# Designing a minibinder for a Methanococcoides zinc ribbon protein

The target is a putative zinc ribbon domain-containing protein from Methanococcoides.

Target sequence: MDMKEFEGMVFCQSCGMPLGKDEDFGTNADGIKNDEYCLYCYQTGKFTQPDITLEEMIEQTSKAIDKEGVMSLEEAKELSQQNIPKLKRWK

Starting binder: MSRASRRLYRFIKRMARRKGVNLSRRDVLMYMGIFFLALKTGKAEKFLRRIARKYGADVKKYEEEIKEILREIMREAQ

Computed backbone of the complex, before any changes:
Amino acid sequence: MDMKEFEGMVFCQSCGMPLGKDEDFGTNADGIKNDEYCLYCYQTGKFTQPDITLEEMIEQTSKAIDKEGVMSLEEAKELSQQNIPKLKRWK
Amino acid sequence: MSRASRRLYRFIKRMARRKGVNLSRRDVLMYMGIFFLALKTGKAEKFLRRIARKYGADVKKYEEEIKEILREIMREAQ
Repeated sequence: MDMKEFEGMVFCQSCGMPLGKDEDFGTNADGIKNDEYCLYCYQTGKFTQPDITLEEMIEQTSKAIDKEGVMSLEEAKELSQQNIPKLKRWK
Repeated sequence: MSRASRRLYRFIKRMARRKGVNLSRRDVLMYMGIFFLALKTGKAEKFLRRIARKYGADVKKYEEEIKEILREIMREAQ
């Protein structure tokens, strides 16, 4: 299932976080809301982690999921590996 | 945010409040992101049960609500 297929829900094209309100989105250089990236990934027209690699983003996301204690690190890595590479930033 | 997604949001936040935890919006959205990833592999119901159990809920008490949330999400995905 494509992440963009959920009506009324947008997913950050850098980290995969769902975005439900305008306050969840990042901003362009002119301060206008960016429609593709979250506020934690993209601010004032720039990625907050401009040099992070795809592999590093997968690891970062997997560790965040693992920290929540709702699934194993191995399971979290599997989900992140299947989904993060498909986001616009990493294509 | 859709009605089904708001219901999912509130469920996660309510489970945490059972233990006095006031999850930030970022944390709830992170859980929702994991839910949607788990949905693609048929593990979404299991994930919601894990959330309830993490916060000390009697999962049997919430099984019907969990199934209703999943049903609503799946309907909106079409």

All structures and binding outcomes here come from computational prediction, not from measurement.

## Around target Glu68 and Val70

Problem: What happens when binder methionine 30 changes to isoleucine and tyrosine 31 to methionine?

Solution: The variant is predicted to bind better and becomes the reference, the design that further substitutions build on. Ile30 keeps the contact with target Glu68 and adds Met17 and Ile65. Met31 still touches Glu68 but gives up tyrosine's hydrogen bond to it and the contact with target Val70. Broader hydrophobic packing may outweigh that bond, though neither substitution is tested alone.

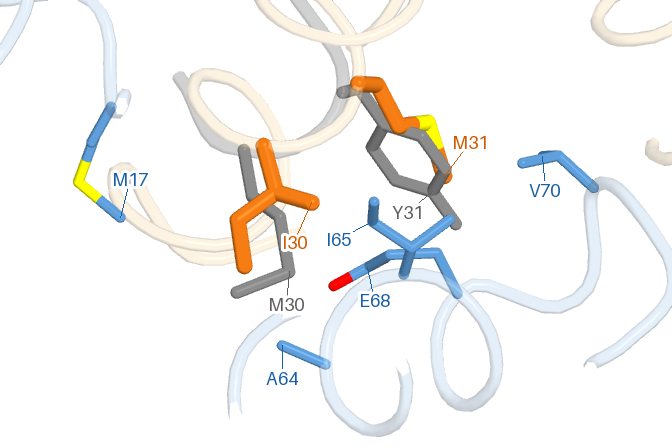
Methionine 30 to isoleucine and tyrosine 31 to methionine near target Met17, Ile65, Glu68 and Val70, with old side chains gray, new ones orange and target residues blue. Only one of the repeated predictions is pictured each time, with dashes for its possible hydrogen bonds; the text follows the consensus of the predictions, so the two can differ.

Problem: How does binder lysine 54 to glutamate fare?

Solution: It is a large predicted loss, so the reference stands. Lys54, in helix 3, donates a hydrogen bond to the backbone of target Glu68, whereas the variant has no reliable binding pose. Glutamate cannot donate that bond and may be repelled by Glu68.

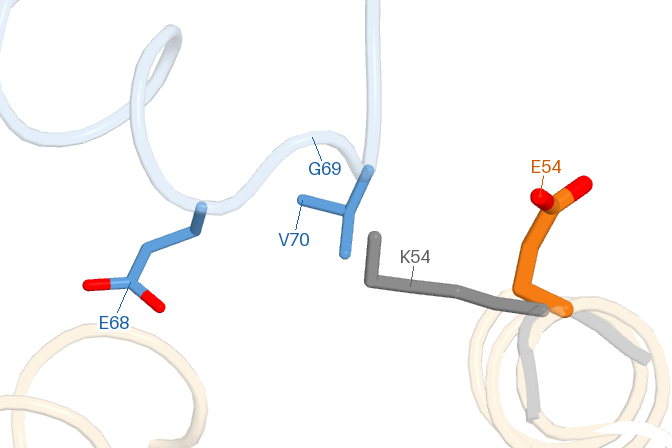
Lysine 54 to glutamate, overlaid on the reference pose beside target Glu68, Gly69 and Val70.

Problem: What follows from binder aspartate 27 to lysine with phenylalanine 36 to tryptophan?

Solution: The pair is expected to hurt and is dropped. Lys27 removes a like-charge pairing with target Glu68 but forms no salt bridge. Trp36 keeps target Phe6 and Phe11 while losing Met9. The binder shifts, gaining a contact with target Val70 but shedding others at Pro18, Glu68 and Met3. The bulkier ring could be responsible, but so could the lysine.

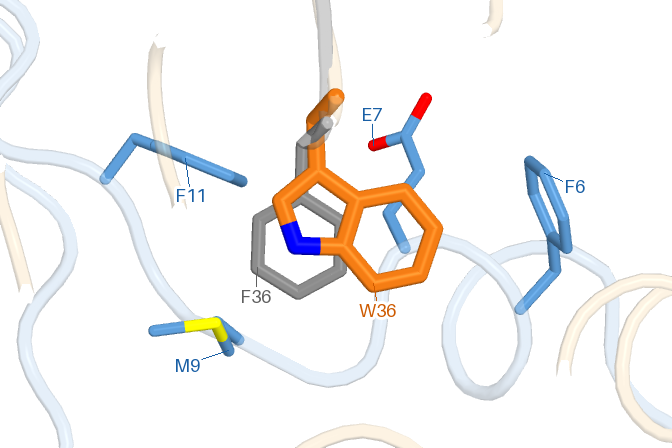
Phenylalanine 36 to tryptophan beside target Phe6, Met9 and Phe11.

Problem: What does binder arginine 50 to tyrosine do?

Solution: It is predicted to impair binding severely and is discarded. Arg50, in helix 3, hydrogen-bonds to the backbone of target Val70; with tyrosine, no dependable pose emerges. A rigid, neutral ring probably cannot place a donor where flexible arginine does.

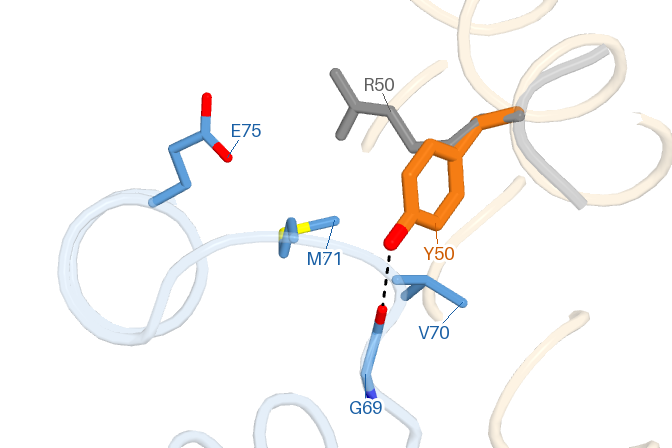
Arginine 50 to tyrosine near target Val70, Met71 and Glu75.

## The target's N-terminal region and neighboring loops

Problem: Does binder leucine 39 to glutamine make a difference?

Solution: It is predicted to be harmless, but brings no gain and is not kept. Glutamine rests against target Phe6 as leucine does, suggesting this helix 2 position tolerates polarity. Contacts elsewhere with target Pro18 and Met1 disappear at no evident cost.

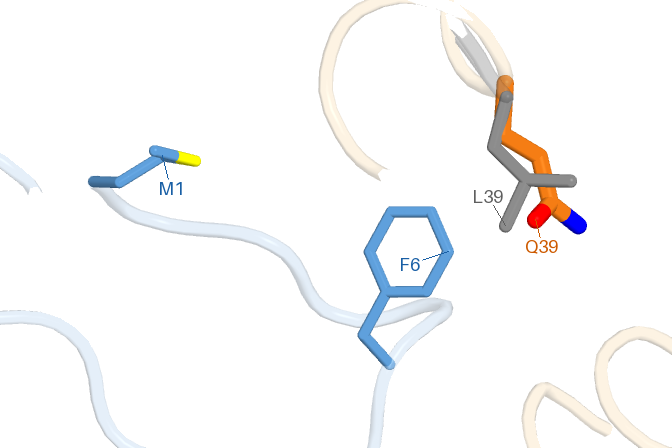
Leucine 39 to glutamine beside target Met1 and Phe6.

Problem: What about binder methionine 1 to isoleucine with phenylalanine 47 to leucine?

Solution: Predicted binding is essentially unchanged, and the reference stays. Ile1 still touches target Gly20 but loses the backbone hydrogen bond to it and the contact with Met9. Leu47 meets target Val70 just as phenylalanine does, so an aromatic ring seems unnecessary there.

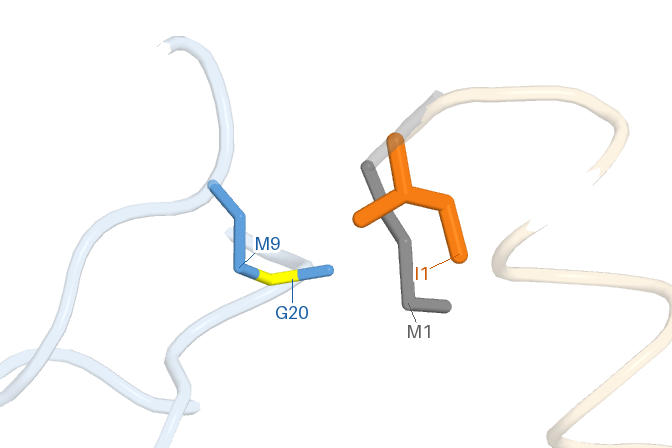
Binder methionine 1 to isoleucine near target Met9 and Gly20.

Problem: How does the binder respond to arginine 26 to tyrosine with phenylalanine 36 to glycine?

Solution: This variant is predicted to bind far worse and is set aside. Arg26 lies against target Met17 and Tyr40, and Phe36 against Phe6, Met9 and Phe11; the variant finds no convincing pose. Glycine removes a hydrophobic side chain and tends to destabilize helices, a plausible cause, though the tyrosine may contribute.

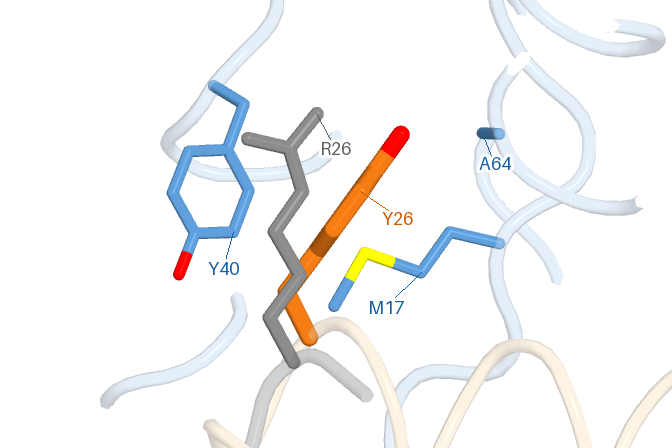
Arginine 26 to tyrosine near target Met17, Tyr40 and Ala64.

## From target Val70 across to Pro18

Problem: What comes of binder arginine 50 to phenylalanine?

Solution: A large predicted loss follows, leaving the reference in place. Phenylalanine has no donor to replace arginine's hydrogen bond to the target Val70 backbone, and the pose becomes uncertain. Hydrophobic bulk appears to be no replacement.

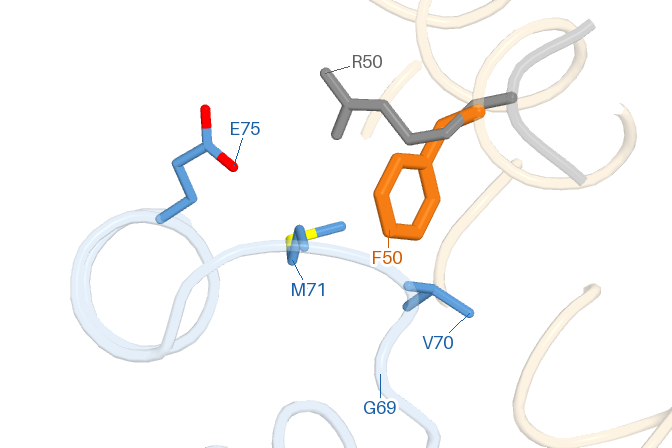
Arginine 50 to phenylalanine near target Val70, Met71 and Glu75.

Problem: What results from binder asparagine 22 to alanine, arginine 25 to proline, arginine 26 to leucine and glycine 33 to lysine?

Solution: The set is predicted to be very harmful and is dropped. Asn22 has no stable target contact and Gly33 only grazes target Pro18, but Arg25 forms a salt bridge with Asp24 and Arg26 touches Met17 and Tyr40. No reliable pose remains. Proline, which removes the bridge and may distort helix 2, is one suspect among four.

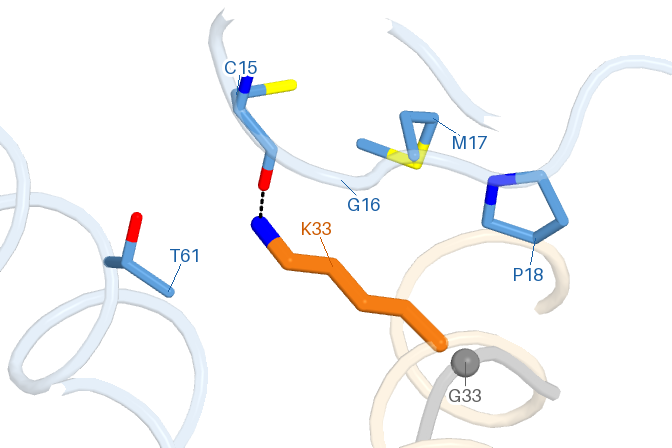
Glycine 33 to lysine near target Gly16, Met17 and Pro18.

## Target Val70 to Asn83

Problem: What is the effect of binder leucine 37 to glutamate?

Solution: It is predicted to improve binding, and the variant becomes the reference. Glu37, in helix 2, loses target Met3 but keeps Leu79 and Asn83, now hydrogen-bonding to the latter. A partly polar site may suit its carbon stem and charged tip. Among other shifts, binder Lys54 gains a hydrogen bond to the target Gly69 backbone.

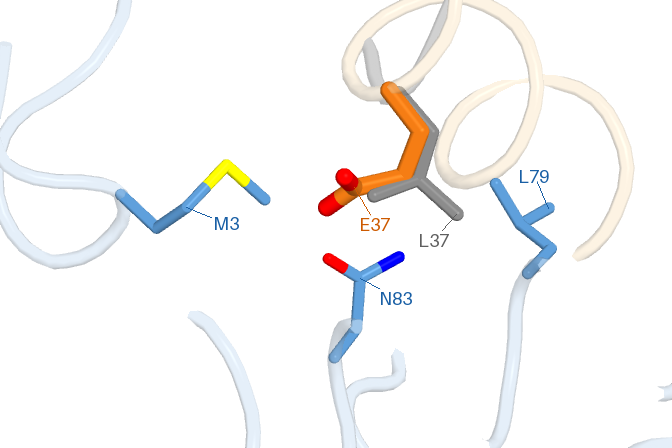
Leucine 37 to glutamate beside target Met3, Leu79 and Asn83.

Problem: How does binder arginine 50 to asparagine compare?

Solution: It is expected to hurt badly and is not retained. Arginine's bond to the target Val70 backbone gives way to an unresolved pose. Asparagine can donate hydrogen bonds but is short and neutral. All three replacements suggest a need for arginine's reach, its charge or both, with acidic target Glu75 nearby.

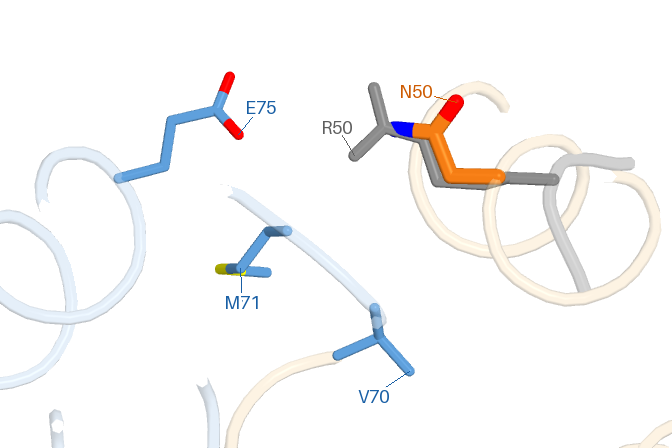
Arginine 50 to asparagine near target Val70, Met71 and Glu75.

Problem: What happens with binder alanine 38 to leucine?

Solution: This is a predicted gain and gives a new reference. Alanine makes no lasting contact, whereas leucine reaches target Leu79, probably burying more hydrophobic surface. Binder Glu37 loses its hydrogen bond to target Asn83, and Lys54 its bond to Glu68, so neither bond seems essential.

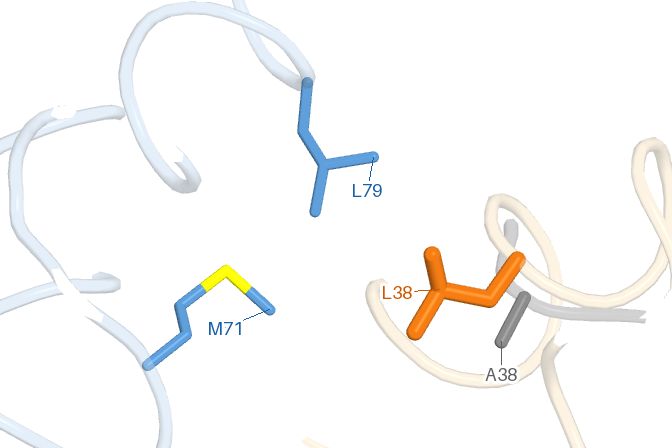
Alanine 38 to leucine beside target Met71 and Leu79.

## Around target Met17 and Asp24

Problem: Do binder serine 5 to alanine and arginine 26 to lysine matter?

Solution: Together they are predicted to be neutral and are not carried forward. Ala5, in helix 1, keeps target Met9, while Lys26 keeps Met17 and Tyr40. Both resemble the residues they replace, which likely explains the tolerance.

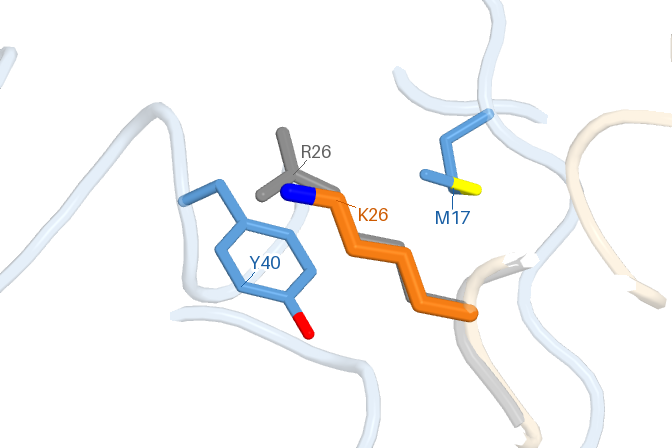
Arginine 26 to lysine beside target Met17 and Tyr40.

Problem: What about binder arginine 26 to lysine, glycine 33 to lysine, lysine 60 to glutamate and tyrosine 62 to glutamate?

Solution: The combination is expected to help and becomes the reference. Lys26 keeps only target Tyr40, while Lys33 lies along Gly16 and Met17, where glycine merely brushed Pro18. Positions 60 and 62, in helix 4, make no stable target contact before or after. Binder Leu29 also gains target Met17, and Lys40 hydrogen-bonds to Asn83. Lys33 may fill a gap, but its share is not isolated; evidently it can fit, despite the earlier loss in different company.

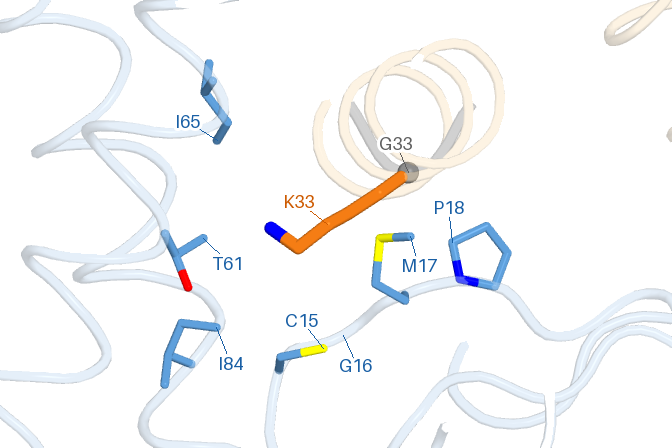
Glycine 33 to lysine near target Gly16, Met17 and Pro18.

Problem: How do binder serine 5 to isoleucine and isoleucine 30 to alanine fare?

Solution: The variant is predicted to bind much worse and is discarded. Ile5 gains packing against target Phe6 and Met9, but Ala30 keeps only Met17, losing Ile65 and Glu68. Binder Met1 also leaves target Gly20. A cavity at position 30 is a likely cause, although Ile5 could be disruptive too.

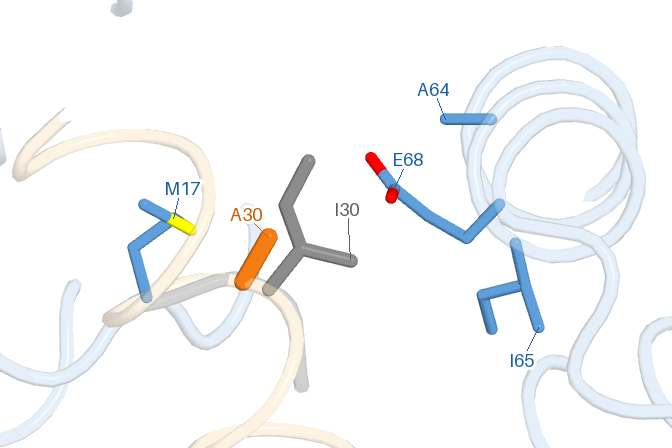
Isoleucine 30 to alanine near target Met17, Ile65 and Glu68.

Problem: What does binder arginine 25 to leucine do?

Solution: It is predicted to impair binding sharply, so the reference holds. Arg25 lies against target Lys21 and forms a salt bridge with Asp24; with leucine, no trustworthy pose is found. The bridge apparently outweighs any repulsion from Lys21.

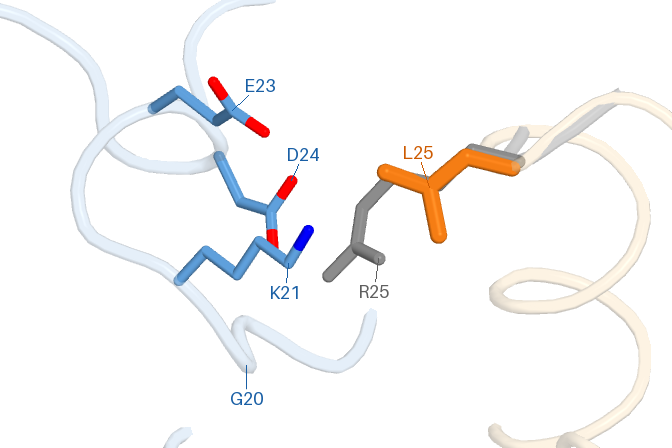
Arginine 25 to leucine, overlaid on the reference pose near target Lys21 and Asp24.

## The whole interface

The best design is the last reference, predicted to bind far better than the start, with a confidently modelled interface. It carries Lys26, Ile30, Met31, Lys33, Glu37, Leu38, Glu60 and Glu62.

Final binder: MSRASRRLYRFIKRMARRKGVNLSRKDVLIMMKIFFELLKTGKAEKFLRRIARKYGADVEKEEEEIKEILREIMREAQ

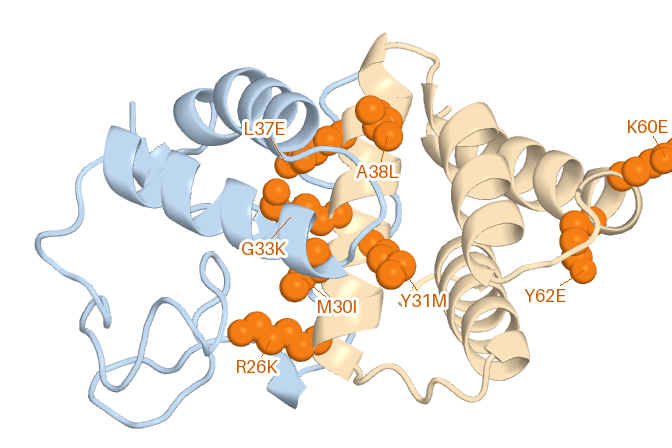
The final complex, with the target pale blue, the binder pale orange and side chains that differ from the start as orange spheres.

The predictions favor three long, positively charged binder residues: Arg25 for target Asp24, Arg50 for the Val70 backbone and Glu75, and Lys54 for the backbone around Gly69. Along helix 2, they favor leucine at 38 against target Leu79 and glutamate at 37 beside Asn83. With less certainty, since these changed only in combination, they favor Ile30 against target Met17 and Ile65, Lys33 along Gly16 and Met17, and Phe36 against Phe6 and Phe11. Binder positions 26, 39 and 47 appear to tolerate lysine, glutamine and leucine, respectively.

The predictions argue against uncharged residues at binder positions 25 and 50, an acid at 54 and, more tentatively, shrinking 30 or greatly resizing 36.